Scientist: The target is a DUF6894 domain-containing protein from Methylobacterium: MPRYYLDLHDEQSTTRDTVGIECADGDAVGVMANRLLAEVAAHEPIIAGQKTLLASVRDEAGHVVYASTLNLTGTRVQIPAKVPPTQVILQVA

The starting antibody Fv, numbered sequentially along each chain, is: VH: QVQLVQSGAEVKKPGASVKVSCKAFGYKFYYYQIHWVRQAPGQGLEWVGWIFPVLGITNYAQKFQGRVTMTRDTSISTAYMELSRLRSDDTAVYYCARPEDDTELGGIWGQGTMVTVSS VL: DIQMTQSPSSVSASVGDRVTIACRASESISNDLNWYQQRPGKAPQLLIYAASTLQSGVPSRFSGSGSGTDFTLTINSLQPEDFATYYCQQEKTTTVTFGGGTKLEIK

Structure prediction before any mutation:
């Protein structure tokens, strides 16, 4: 089986895969790269803000043959404490 | 600092199983493979296999296929190696290791766990 | 599996000597070879990776050379703390293998 290397890039760093995995073909390793991103996002959750993760797949010749990106945005929703009372201006004709 | 800390020594009878743990500190545990390497007393180093914690995939040396199971618990940053149907020639120090810089095997090693198999 | 043959199995030398340890692979491994030092009772420590690159913190008296099938580790000006066993290890394939080790004894 061909061997592929799954490098992970986040906003702070790159983790280079020096071990690799054996996969049948490029479609199989693409699935693994997508799974890698999902698992990392699950382990590094955010509450508010943005997270961008990139997986790069290298073959044994060192060529990047697949790339996948995961973008996550979280936002806290503010609930108004009170609605101010309506100020009524009376027109009395 | 990056560190691997292993469970304590084990004494087992032939036919039993042993499960050694390797707890990671100071880095994102699931980003890096964990290798297991053993060394029988007075003997050289022998690779057992690796696990890639984020995906849970494993690669075992053929000698250990069918007897070794490598697992992990990412919530506590811990890798495990379980060896079954123990025999006296499984007596060894078992090390975990992870890659550093451009290496595949390991620049970072645990302290080792002595497993003694005796009747 | 790629077999790694180390020689000699042991060597005795004096402080200040130059020591050379050989490692031969059963097939080409390019430069995917590491060297480890293991002191008695301790885990192995990486000395050299990619055949010739010194790991951070390793003294410059250690050097590695070779590619393909034949590799050497050289210790120039041997020091008392260099008493240890040395292993080569290939990582060309996902099936890692080690040499049999060379025990270095200080006279």

Colleague: Every structure and outcome here is a prediction, with no measured affinity behind it.

Scientist: What happens with VH V54R and I57Y? In CDR-H2, Val54 rests against target Leu36 and Glu39, and Ile57 against target Met32.

Colleague: Predicted affinity is far lower, and no reliable pose emerges. Two bulkier side chains may crowd the target helix, though their effects can't be separated. The start remains the working design.

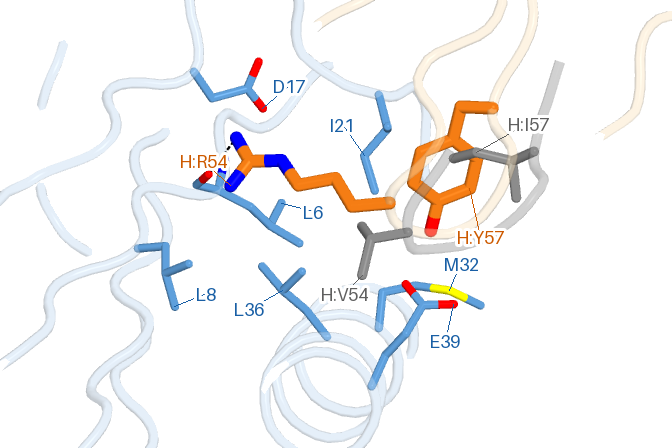
VH V54R and I57Y near target Met32, Leu36 and Glu39, with old side chains gray, new ones orange and target residues blue. The close-ups each come from a single predicted structure, whose polar contacts are dashed; the text counts only contacts that most of the models share.

Scientist: How about VH L55W with D102T? Leu55 touches target Arg35 and Leu36, with a backbone hydrogen bond to Arg35, while Asp102 forms a salt bridge with target Arg16.

Colleague: This variant underperforms badly in silico and can't be placed with confidence. Tryptophan may fit poorly against the helix, and threonine lacks the charge for a salt bridge.

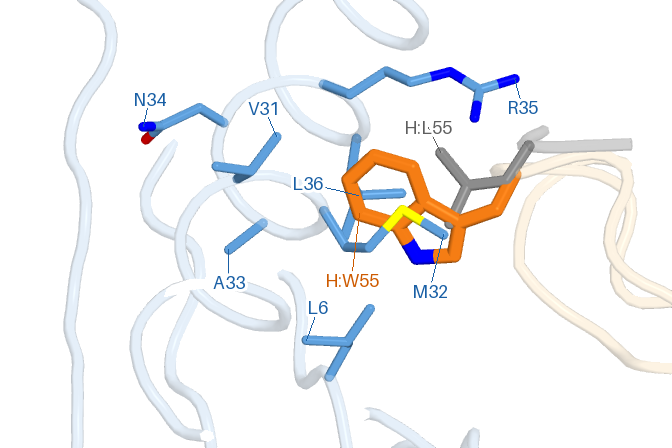
VH L55W laid onto the earlier design's pose, near target Met32, Arg35 and Leu36.

Scientist: Take VH Y32N and D102L with VL K92D. Tyr32 contacts target Thr15, Asp102 pairs with target Arg16, and Lys92 has a backbone hydrogen bond to target Arg3.

Colleague: Predicted affinity is lower, with an uncertain pose. Losing the aromatic contact or the salt bridge could be responsible, as could the charge reversal in VL.

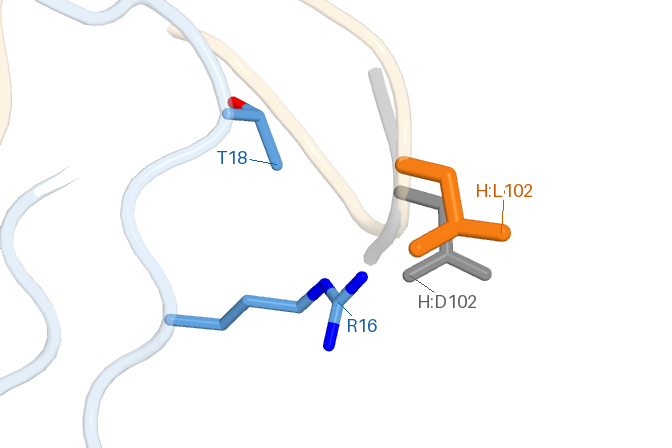
VH D102L with target Arg16 and Thr18.

Scientist: And VH Q33Y alone? Gln33, in CDR-H1, hydrogen-bonds to target Asp17 and touches target Val19.

Colleague: It outperforms the start by a wide margin in silico and becomes the working design. Tyr33 keeps the hydrogen bond and lies against target Asp17, Val19 and Ile21. Tyrosine probably suits this loop because its hydroxyl serves the acid while its ring covers the hydrophobic neighbors.

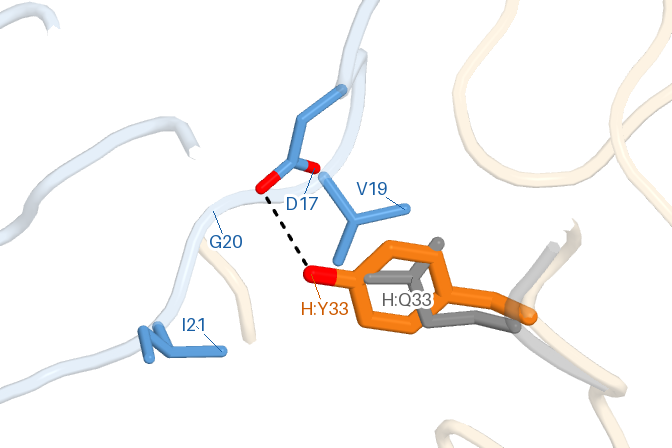
VH Q33Y with target Asp17, Val19 and Ile21.

Scientist: What about VH Y31N, Y33I and E104A? Tyr31 touches target Leu8, Thr15 and Val40 and hydrogen-bonds to Asp10 and Glu44. Tyr33 has those loop contacts, and Glu104 pairs with target Arg3 and touches Val19.

Colleague: Predicted affinity is much lower, and the pose is unresolved. Removing two tyrosines plausibly costs both packing and hydrogen bonds, but no single edit can be blamed.

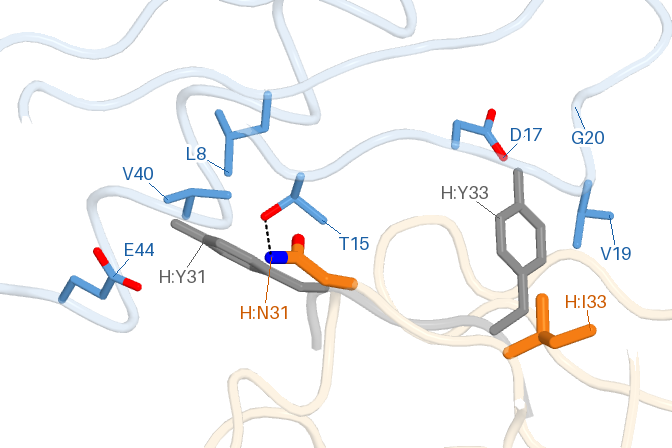
VH Y31N and Y33I with target Leu8, Asp17, Val19 and Glu44.

Scientist: Consider VH Y30I with Y31R. Tyr30 lies against target Val40, Hi43 and Glu44 and, like Tyr31, hydrogen-bonds to Glu44.

Colleague: Predicted affinity is higher, so both edits join the working design. Ile30 still touches target Val40 and His43. Arg31 contacts target Leu8 and forms salt bridges with Asp10 and Glu44. Elsewhere, VH Lys28 loses its bridge to target Asp10, and VL Thr94 gains contact with target Glu22. A positive charge between two acids may outweigh repulsion from nearby target Lys51, although Ile30 could also contribute.

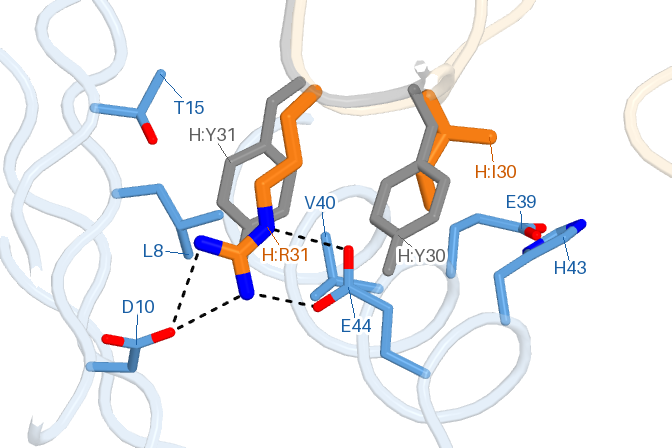
VH Y30I and Y31R with target Asp10, Val40, His43 and Glu44.

Scientist: How do VH H35W and E104L fare? His35 only grazes target Val19, while Glu104 touches it and bridges to target Arg3.

Colleague: They underperform the working design in silico. Trp35 hardly reaches target Val19 either. Leu104 contacts target Thr18, the salt bridge is gone, and VH Thr103 loses its backbone hydrogen bond to Thr18. The new side chains may nudge CDR-H3 out of position.

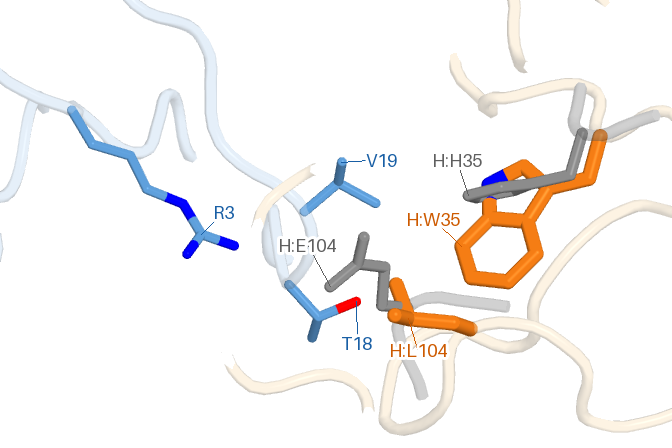
VH H35W and E104L with target Arg3, Thr18 and Val19.

Scientist: What does VH Y33M do? Tyr33 hydrogen-bonds to target Asp17 and covers Val19 and Ile21.

Colleague: Predicted affinity is far lower, with no dependable pose. Methionine is hydrophobic but has neither ring nor hydroxyl, suggesting that this loop needs more than a greasy partner.

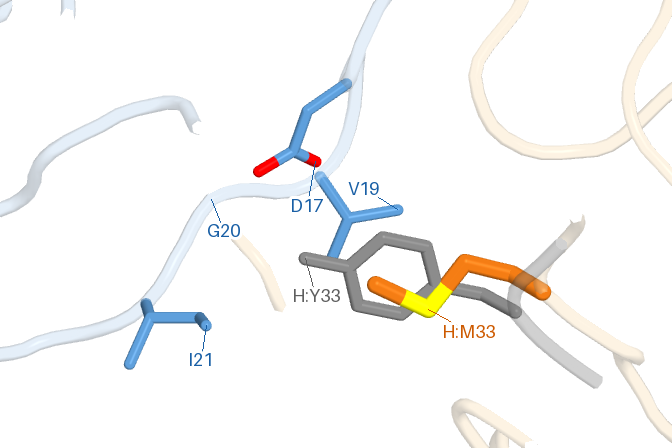
VH Y33M with target Asp17, Val19 and Ile21.

Scientist: And VH V54Y, where valine meets target Leu36 and Glu39?

Colleague: It underperforms heavily in silico. Tyr54 keeps those contacts, adds target Val40 and hydrogen-bonds to Glu44. However, VH Tyr33 loses target Ile21, VH Leu55 loses target Leu36, and VL Thr94 loses target Glu22. The large ring seems to make its own contacts at the expense of the wider fit.

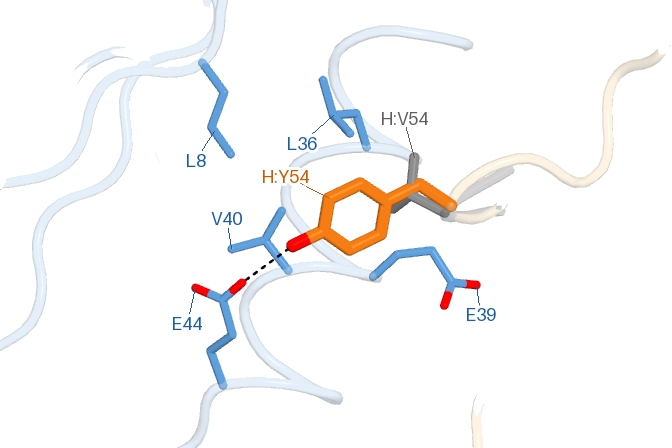
VH V54Y with target Leu36, Glu39, Val40 and Glu44.

Scientist: Suppose VH R31S and L55G come with VL T93A. Arg31 bridges target Asp10 and Glu44, Leu55 rests on target Arg35 and Leu36, and Thr93 has a backbone hydrogen bond to target Arg3.

Colleague: Predicted affinity is much lower, and no convincing pose appears. The small replacements probably give up charge pairing at VH 31 and packing at VH 55. The VL edit's share is unclear.

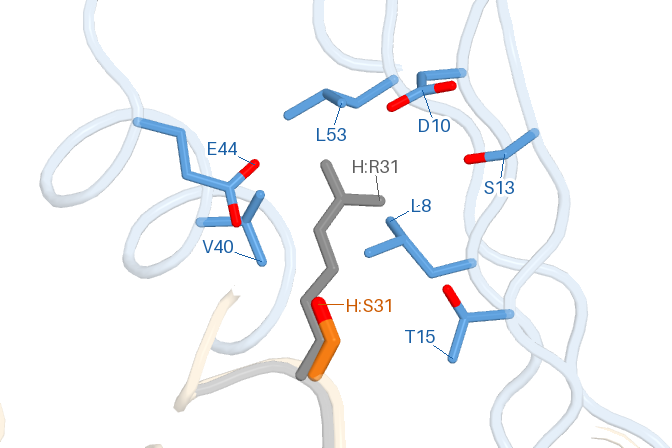
VH R31S laid onto the earlier design's pose, near target Leu8, Asp10 and Glu44.

Scientist: What of VH P99G with VL K92Y? Pro99 brushes target Thr18 and Val19, and Lys92 has its backbone bond to target Arg3.

Colleague: That variant underperforms in silico. Gly99 makes no lasting contact, while Tyr92 keeps the backbone bond. VH Tyr33 loses target Ile21, and VL Thr94 loses target Glu22. Glycine may loosen CDR-H3, but the local contacts don't settle the cause.

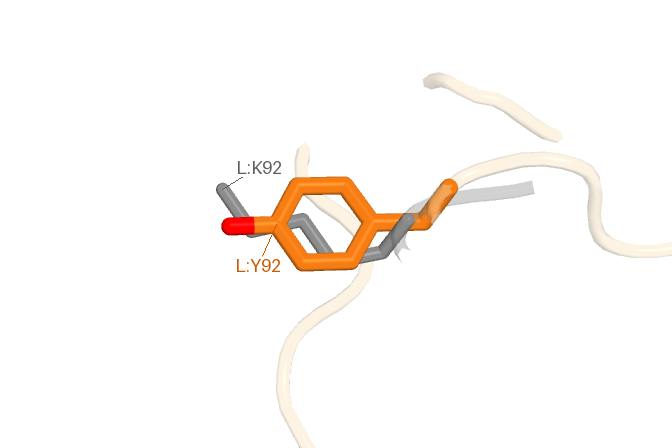
VL K92Y, with no target residue close enough to be drawn.

Scientist: Take VH I30R, L55F and P99E together. Ile30 touches target Val40 and His43, Leu55 touches target Arg35 and Leu36, and Pro99 skims the target loop.

Colleague: Predicted affinity is far lower. Arg30 keeps only target His43, Phe55 adds target Leu6 and Met32, and Glu99 hydrogen-bonds to target Thr18. Meanwhile VH Tyr33, Phe52 and Ile57 lose target Ile21, Leu36 and Met32, respectively. Phenylalanine may displace its neighbors, though either other edit could matter.

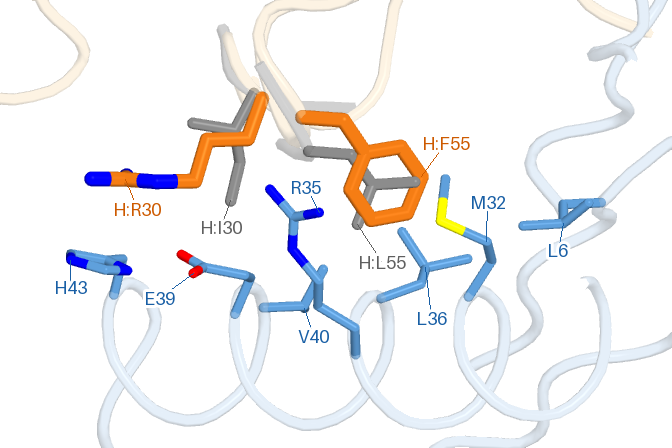
VH L55F and I30R with target Met32, Leu36, Val40 and His43.

Scientist: How about VH L55I with T103P? Leu55 has the same helix contacts, and Thr103 makes a backbone hydrogen bond to target Thr18.

Colleague: In silico, the pair underperforms by a large margin. Ile55 touches target Met32, Arg35 and Leu36, but Pro103 has no stable contact. VH Ile57 loses target Met32, and VH Tyr33 loses target Ile21. Proline restricts the backbone and lacks an amide hydrogen, which could explain the missing bond. Isoleucine's branching may also hurt.

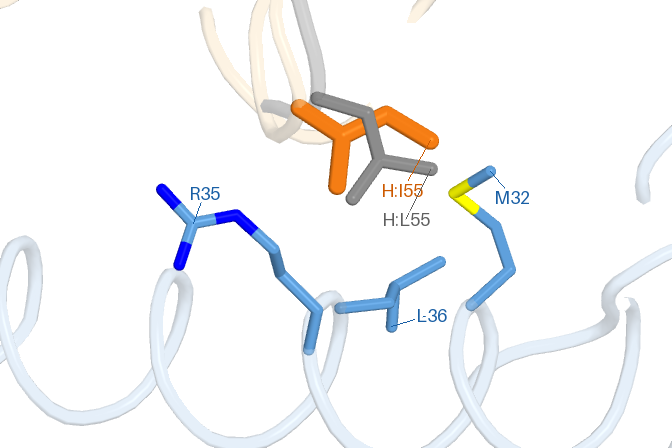
VH L55I with target Met32, Arg35 and Leu36.

Scientist: And VH R31N and E104W with VL T94K? Arg31 bridges the two target acids, Glu104 contacts target Arg3 and Val19, and Thr94 touches target Arg3 and Glu22.

Colleague: Predicted affinity is much lower. Asn31 touches only target Thr15, Trp104 keeps target Val19, and VH Tyr33 loses target Ile21. VL Lys94 forms a salt bridge with target Glu22, and VH Lys28 regains one with target Asp10. These apparently can't offset the loss of Arg31's bridges, the bulk of tryptophan, or both.

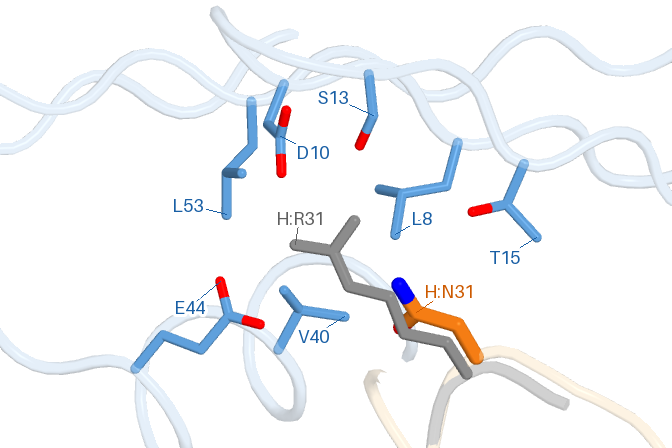
VH R31N with target Asp10, Thr15 and Glu44.

Scientist: What happens with VH V54A and E104A plus VL V96L? Val54 meets target Leu36 and Glu39, Glu104 contacts target Arg3 and Val19, and Val96 has no consistent target contact.

Colleague: This variant outperforms the working design in silico and replaces it. Ala54 only grazes its former partners, Ala104 keeps target Val19 without the salt bridge, and Leu96 still makes no regular contact. VH Phe52 gains target Ile21 as VH Tyr33 loses it. Smaller side chains may let the loops settle, or Leu96 may help indirectly. The contacts don't single out a cause.

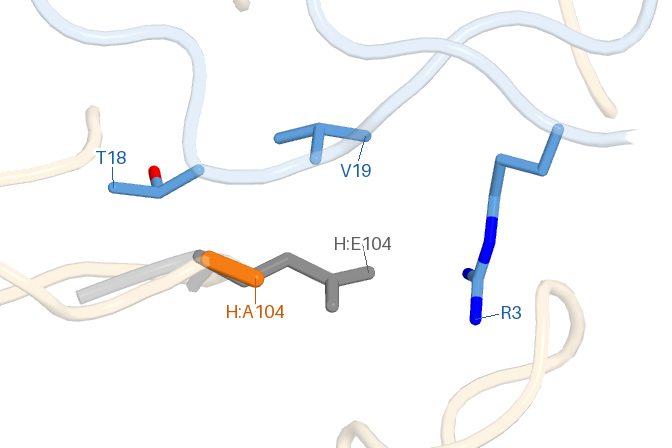
VH E104A with target Arg3, Thr18 and Val19.

Scientist: Which design is best overall?

Colleague: That one, carrying VH Y30I, Y31R, Q33Y, V54A and E104A with VL V96L. Its interface is confidently modelled, and its predicted affinity is far higher than the start's: VH: QVQLVQSGAEVKKPGASVKVSCKAFGYKFIRYYIHWVRQAPGQGLEWVGWIFPALGITNYAQKFQGRVTMTRDTSISTAYMELSRLRSDDTAVYYCARPEDDTALGGIWGQGTMVTVSS VL: DIQMTQSPSSVSASVGDRVTIACRASESISNDLNWYQQRPGKAPQLLIYAASTLQSGVPSRFSGSGSGTDFTLTINSLQPEDFATYYCQQEKTTTLTFGGGTKLEIK

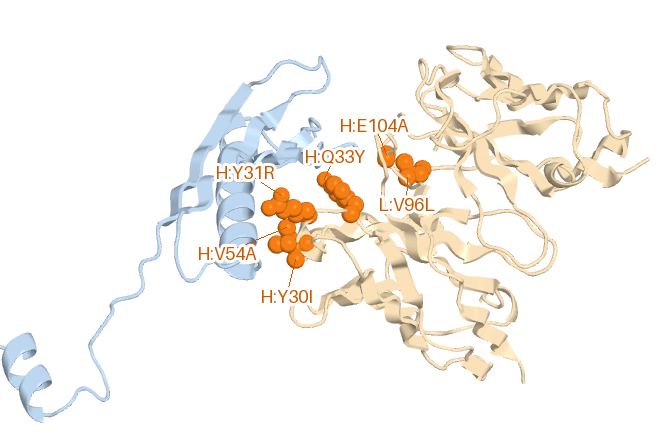
The whole final complex, with the target pale blue, the binder pale orange and side chains that differ from the start as orange spheres.

Scientist: So what does this target want from a binder?

Colleague: The predictions most clearly favor tyrosine at VH 33, offering a hydroxyl to target Asp17 and a ring to Val19. From combined edits, they also favor arginine at VH 31 between target Asp10 and Glu44, and hydrophobic isoleucine at VH 30 against target Val40 and His43. Along the target helix, they prefer a small residue at VH 54 and leucine at VH 55.

The best model also retains VH Tyr32 against target Thr15, the salt bridge from VH Asp102 to target Arg16, and backbone bonds from VH Thr103 to target Thr18 and VL Lys92 to target Arg3. Alanine suffices at VH 104 there, so that position's salt bridge appears dispensable.

The predictions argue against bulk at VH 54 and against losing the tyrosine at VH 33. More tentatively, they disfavor short neutral residues at VH 31, aromatics at VH 55, large hydrophobics at VH 104, replacing VH Pro99, and proline at VH 103. Extra contacts at one position are no guarantee of higher predicted affinity when its neighbors lose theirs.